# Designing a nanobody against an archaeal CDC48 N-terminal subdomain

The starting design is a nanobody that lays its CDR3 loop along a strand of the target, while CDR1, CDR2 and nearby framework residues meet the target's C-terminal helix. That target is a CDC48 N-terminal subdomain-containing protein from a Thermoplasmatota archaeon.

Target: MKEEITLKVKKSPVESGGRVRVNNSIIEDLDMEDGDLIVVSSKNKDVLVSAYSDEMIEEDNISIRVKDRKKLGVEEEDEVEVRKHEKLLNKLL

Starting binder: QVQLQESGGGLVQPGGSLRLSCAASGSVSSLESSGWYRQPPGKQREWVATIWRGGTTGYADSVKGRFAISRDNAKNTVYLQMNDLKPEDTAVYYCLAFEDNTYSWGQGTQVTVSS

Computed backbone of the complex, before any changes:
């Protein structure tokens, strides 16, 4: 019943951050809509981003922008865990 | 990106007290929030306490009244004072900070409450 998915990083050349692209199947598997927030995890970092579907992205890949890759400390082909957004520190607000 | 290091864990008897520290590599005053999670043996990580930038605090029901979270901006450190410790408080305790849409986790410090 865990809704955590392992995906392989593909480098987006876009310098900004805050958005990722995934295959349509990932949006469906997480029971989400385009633009919804997800958590991308690598090592000791969890980065909050908006996820958008893209049919050109393979089912086991996630396209991550420059700024977010720097936050995560990841490169091409590294694995990350992806799950629906959960507020880790805002439990009461 | 902030880096966090926990300390202050150890072995303590039921009813005892410990204070955990979480030193940050960067300004804790600029964090949107920070707090503590714990992972008991064989269980998933669970939320313990949060302190927000404005000083508001929140606690899990299981620790409310026994634990107190605080922040010292001059020392760039977040604290968890744990009183009246119980065996079920045994866990690895993780510091967590949130800033710039990024959660940063510490490496963890072991707390063992046992006779």
């Amino acid at each position: 019943m865990k809704e955590e998915i392992t995906l392989k990083v593909k480098k987006s050349p876009v310098e900004s951050g805050g958005r990722v692209r995934v295959n349509n199947s990932i949006i469906e598997d997480l029971d989400m809509e385009d633009g919804d927030l997800i958590v991308v995890s690598s090592k000791n970092k969890d980065v909050l981003v908006s996820a958008y579907s893209d049919e050109m992205i393979e089912e086991d890949n996630i396209s991550i922008r420059v700024k977010d890759r720097k936050k995560l400390g990841v490169e091409e082909e590294d694995e990350v865990e992806v799950r629906k957004h959960e507020k880790l520190l805002n439990k009461l607000l | 990106q902030v880096q966090l290091q926990e300390s202050g864990g150890g072995l303590v008897q039921p009813g005892g007290s410990l204070r955990l520290s979480c030193a940050a590599s960067g300004s804790v005053s600029s964090l949107e929030s920070s707090g503590w999670y714990r992972q008991p043996p064989g269980k998933q990580r669970e939320w313990v306490a949060t302190i927000w930038r404005g000083g508001t605090t929140g606690y899990a029901d299981s620790v409310k009244g026994r634990f107190a979270i605080s922040r010292d901006n001059a020392k760039n450190t977040v604290y968890l004072q744990m009183n009246d410790l119980k065996p079920e408080d045994t866990a690895v305790y993780y510091c967590l900070a949130f800033e710039d849409n990024t959660y940063s986790w510490g490496q963890g410090t072991q707390v063992t409450v046992s006779s």

No experiment stands behind these structures or binding outcomes; all are predictions. Numbering is sequential along each chain, with no antibody scheme applied.

## The C-terminal helix and its surroundings

If you change the binder's serine 34 to aspartate, glycine 58 to alanine and tyrosine 103 to phenylalanine, what would you anticipate? A predicted improvement, and this mutant becomes the running best. The pose shifts. In CDR3, Phe103 gives up tyrosine's contacts with target Leu88 but gains Leu92 and Leu93, greasy neighbours that plausibly suit a ring without a hydroxyl. Asp34 only grazes the target and Ala58 makes no lasting contact, but no substitution can take sole credit.

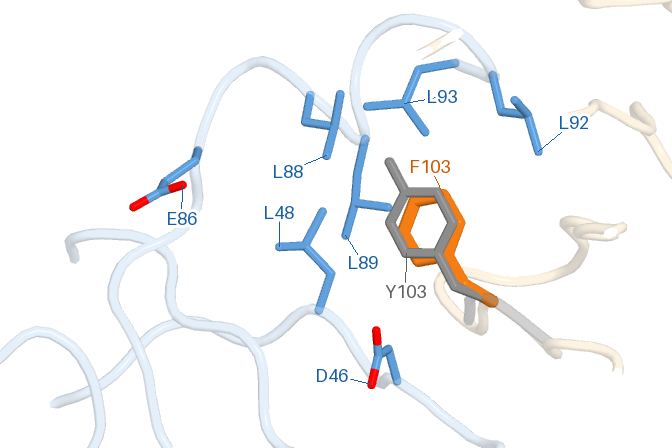
Tyrosine 103 to phenylalanine near target Asp46, Leu89, Leu92 and Leu93, with the old side chain gray, the new one orange and target residues blue. Throughout, dashed lines are the polar contacts of just the one model drawn; the text follows the consensus of the predictions, so the two can differ.

Does changing alanine 58 to tyrosine, threonine 102 to valine and phenylalanine 103 to tyrosine give a poorer binder? Yes, a far poorer one is predicted. Tyr58 reaches target Leu92 and Val102 trades target Val47 for Lys71, while Tyr103 loses Leu89 and Leu92. That fits a preference for phenylalanine without isolating it.

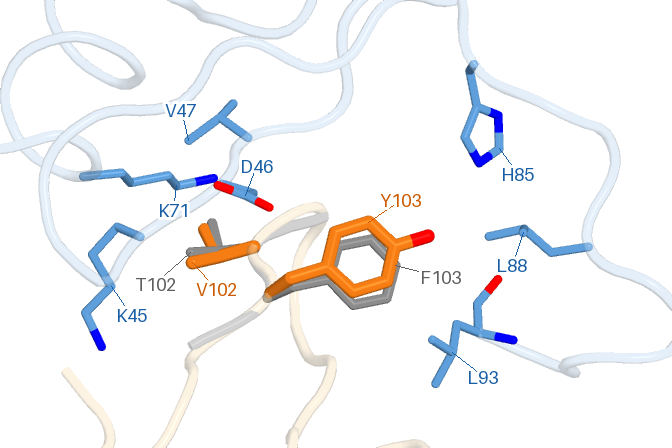
Phenylalanine 103 to tyrosine and threonine 102 to valine near target Asp46, Val47, Lys71 and Leu93.

If we change serine 33 to arginine, threonine 50 to glycine and threonine 102 to isoleucine, should the binder improve? No, expect a steep decline, with no reliable pose. In the running best, Ser33 and Thr50 hydrogen-bond to the backbone of target Leu92 and Lys91, respectively. Losing these small polar anchors may contribute.

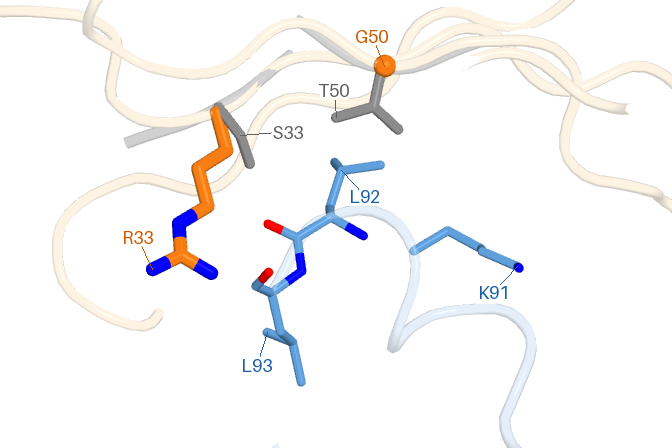
Serine 33 to arginine and threonine 50 to glycine, overlaid on the earlier pose, near target Lys91, Leu92 and Leu93.

Can you tell whether glycine 35 to leucine, aspartate 100 to asparagine and serine 104 to threonine together improve affinity? Predicted affinity drops sharply, and the binder cannot be placed confidently. Asparagine lacks the charge behind Asp100's salt bridge to target Lys71, leucine adds bulk near target Leu92, and threonine alters a hydrogen-bond partner of target Lys45. Any could matter.

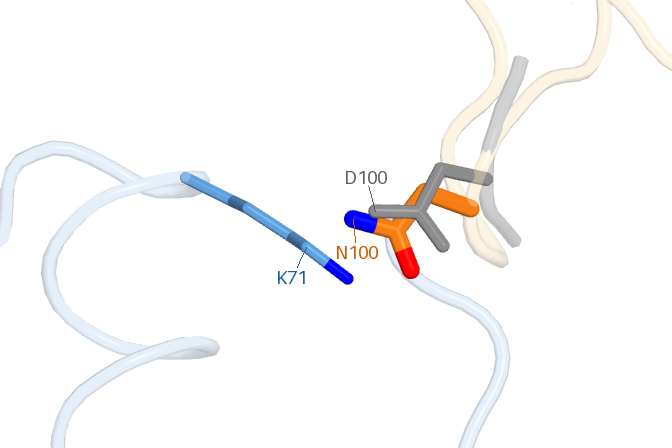
Aspartate 100 to asparagine beside target Lys71.

Should leucine 96 to phenylalanine be avoided? Yes, modelled binding drops heavily. At the base of CDR3, Leu96 rests against target Leu92. Phenylalanine finds no lasting contact, and the binder's Tyr37 loses target Leu88, suggesting that the rigid ring fits poorly.

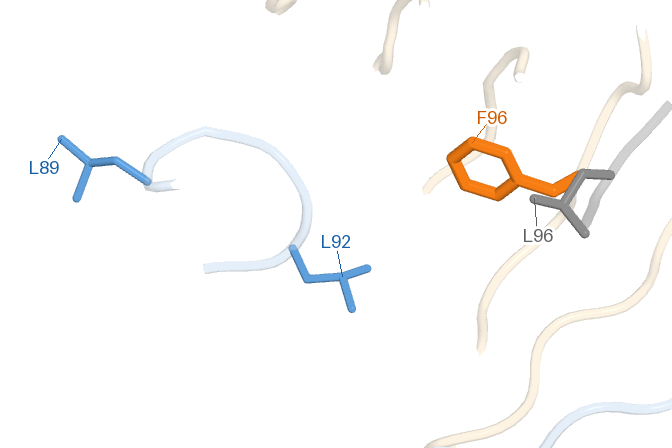
Leucine 96 to phenylalanine near target Leu89 and Leu92.

How does serine 33 to asparagine affect the favourability of binding? It goes far down in the prediction. Asn33 in CDR1 still hydrogen-bonds to target Leu92's backbone but no longer nestles against that residue, and the binder's Trp52 loses its own bond there. The larger amide may crowd the helix end.

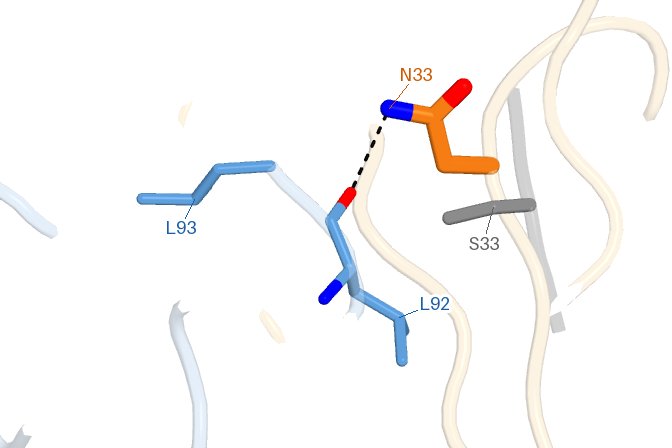
Serine 33 to asparagine near target Leu92 and Leu93.

## CDR3 along the strand and lysines

What would you anticipate from alanine 97 to glycine, aspartate 100 to leucine and phenylalanine 103 to serine? A large predicted decline, with no dependable pose. The mutant removes both the charge facing target Lys71 and the ring among the target's leucines, while glycine may loosen the loop. Their effects cannot be separated.

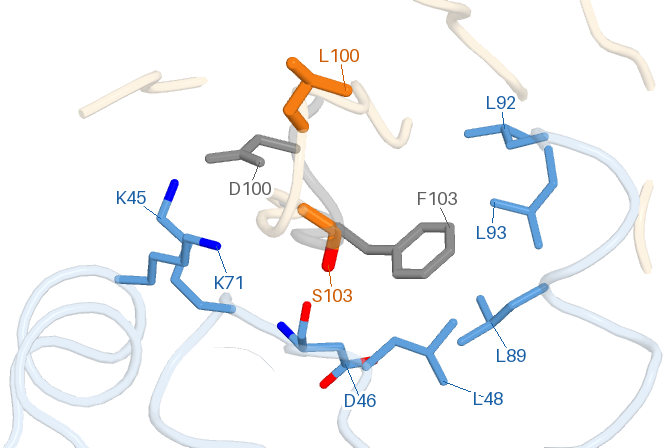
Phenylalanine 103 to serine and aspartate 100 to leucine, overlaid on the earlier pose, near target Asp46, Lys71 and Leu92.

Is the aspartate 100 to glutamate mutant a poorer binder than the running best? No, it is predicted to be better, and it becomes the running best. Aspartate pairs with target Lys71 alone, whereas glutamate forms salt bridges with both Lys67 and Lys71, probably thanks to its longer reach. The binder's Gln1 also gains contacts with target Lys70 and Lys71.

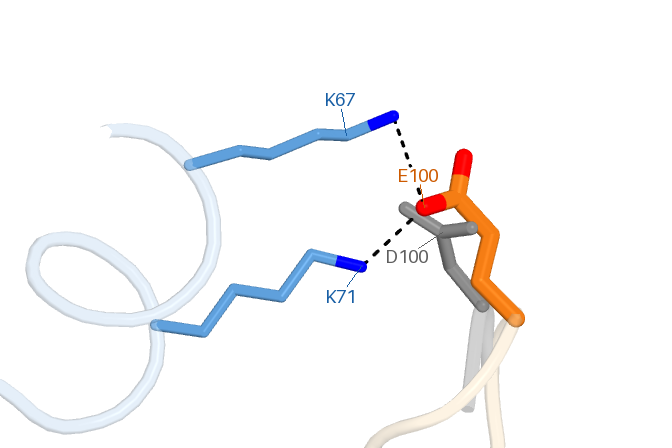
Aspartate 100 to glutamate beside target Lys67 and Lys71.

If we introduce phenylalanine 103 to isoleucine, should we expect improvement? No, expect a decline. Isoleucine keeps the backbone pairing with target Asp46 and picks up Leu48, but stops packing against Asp46 and Leu93. A flat ring seems to cover this patch better than a branched chain.

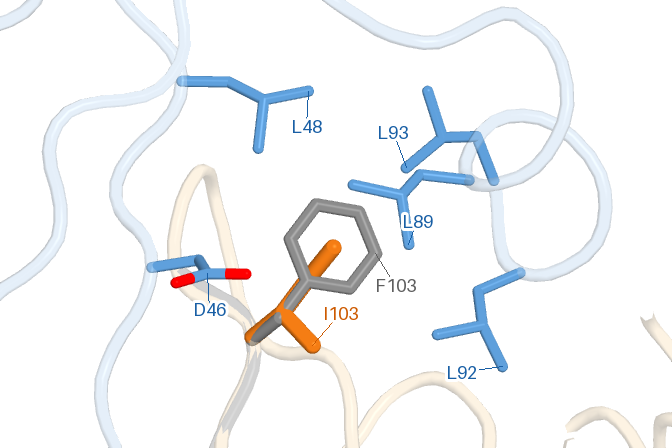
Phenylalanine 103 to isoleucine among target Asp46, Leu48, Leu89, Leu92 and Leu93.

## The surface facing target Leu92

Could you say whether leucine 96 to tyrosine improves affinity? Predicted affinity falls a long way. Tyrosine loses the contact with target Leu92, and the binder's Tyr37 loses its hydrogen bond to target Leu88. As with phenylalanine, an aromatic ring appears to disturb the helix's seating.

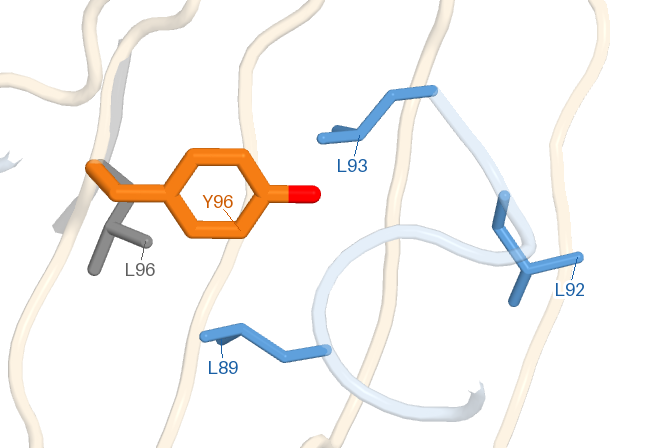
Leucine 96 to tyrosine near target Leu89, Leu92 and Leu93.

Should the combination of serine 33 to isoleucine, leucine 96 to phenylalanine and alanine 97 to glutamine be avoided? Yes, computed binding is far weaker. Ile33 and Phe96 both touch target Leu92, but isoleucine cannot supply serine's hydrogen bond, and Gln97 makes no lasting contact. Touching that leucine is apparently not enough.

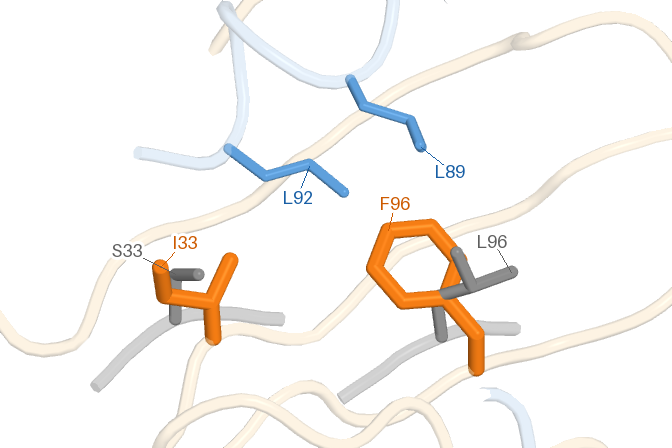
Leucine 96 to phenylalanine and serine 33 to isoleucine near target Leu89 and Leu92.

How is the favourability of binding affected by tryptophan 52 to tyrosine? It is essentially unaffected in the model, so the running best stays. In CDR2, tryptophan hydrogen-bonds to the backbone of target Leu92 and Leu93; tyrosine bonds to Lys91 and Leu93 instead. Either aromatic donor seems to serve.

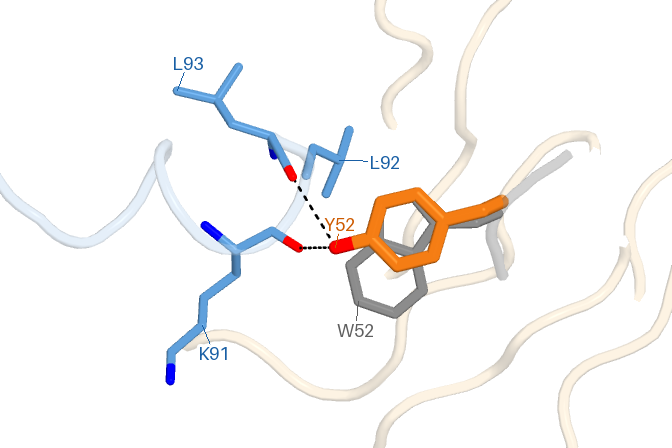
Tryptophan 52 to tyrosine near target Lys91, Leu92 and Leu93.

## The CDR3 tip and the end of CDR1

If you try asparagine 101 to aspartate, what would you anticipate? A predicted decline. Backbone pairing with target Leu48 survives, but the other hydrogen bonds to target Leu48, Asp68 and Lys71 disappear, as does Glu100's salt bridge to Lys71. Aspartate lacks the amide's hydrogen-bond donor and may be repelled by Asp68.

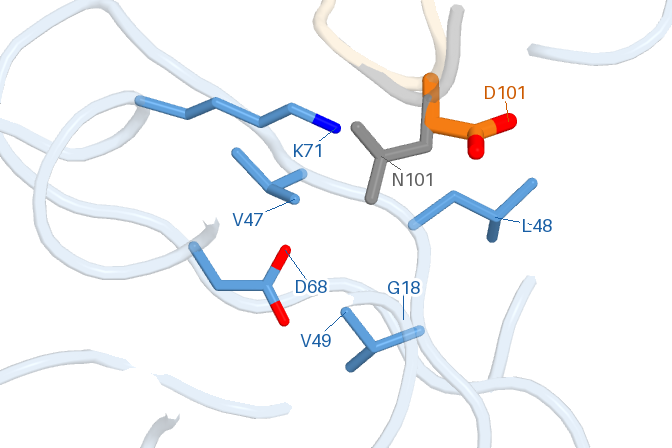
Asparagine 101 to aspartate near target Leu48, Asp68 and Lys71.

Is the glycine 35 to isoleucine mutant a poorer binder? Yes, far poorer by prediction. Where glycine only brushes target Leu92, isoleucine contacts Leu88, Lys91 and Leu92, yet the binder's Tyr37 and Gln1 lose hydrogen bonds. The added bulk may push the helix out of place.

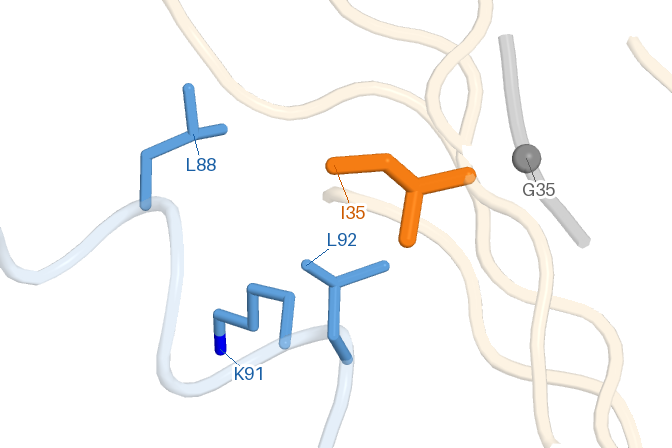
Glycine 35 to isoleucine near target Leu88, Lys91 and Leu92.

Should threonine 102 to histidine improve the binder? No, expect weaker binding. Both side chains lie against target Val47 and Lys71. The binder's Gln1 loses target Lys71 while its Arg45 gains target Leu88, so the contacts offer no clear explanation.

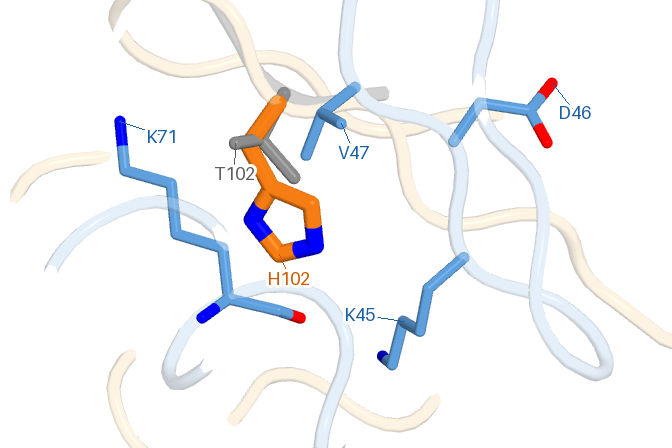
Threonine 102 to histidine near target Val47 and Lys71.

Would you say asparagine 101 to proline improves affinity? Predicted affinity drops steeply. Proline touches target Val47 and Leu48 but loses all of asparagine's hydrogen bonds. With no backbone NH to donate, it probably breaks the pairing with the target's strand.

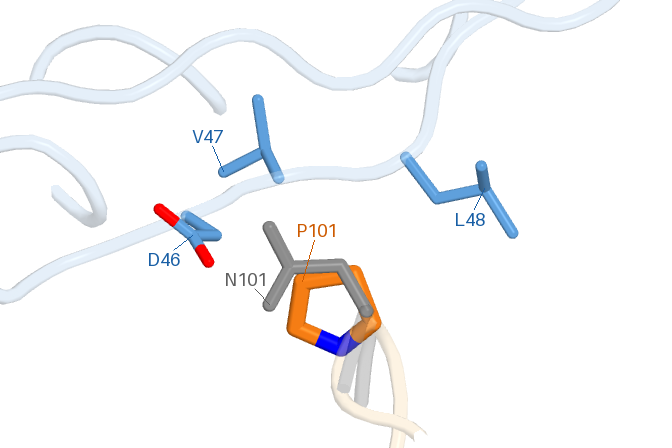
Asparagine 101 to proline, with the old binder overlaid on the new pose, near target Asp46, Val47 and Leu48.

## What this target wants

The best design overall carries serine 34 to aspartate, glycine 58 to alanine, aspartate 100 to glutamate and tyrosine 103 to phenylalanine. It has a confidently modelled interface and is predicted to bind far better than the start.

Final binder: QVQLQESGGGLVQPGGSLRLSCAASGSVSSLESDGWYRQPPGKQREWVATIWRGGTTAYADSVKGRFAISRDNAKNTVYLQMNDLKPEDTAVYYCLAFEENTFSWGQGTQVTVSS

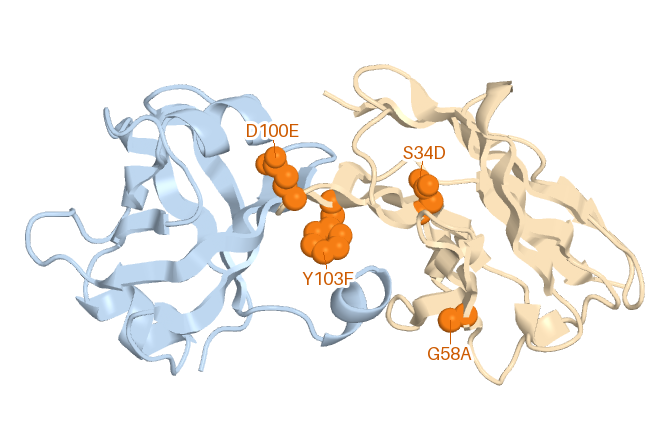
The final complex, with the target pale blue, the binder pale orange and side chains that differ from the start as orange spheres.

The predictions favor a CDR3 whose backbone pairs with target Asn44, Asp46 and Leu48. Within that loop, they favor a long acidic side chain at 100 for target Lys67 and Lys71, a neutral amide at 101, threonine at 102 and phenylalanine at 103 against the target's leucines.

Around target Leu92, they favor a close fit: leucine at binder position 96, glycine at 35, and Ser33, Tyr37, Thr50 and either tryptophan or tyrosine at 52 to hydrogen-bond with the target's backbone. They disfavor aromatic rings at 96, extra bulk at 33 or 35, aspartate or proline at 101, histidine at 102 and isoleucine at 103.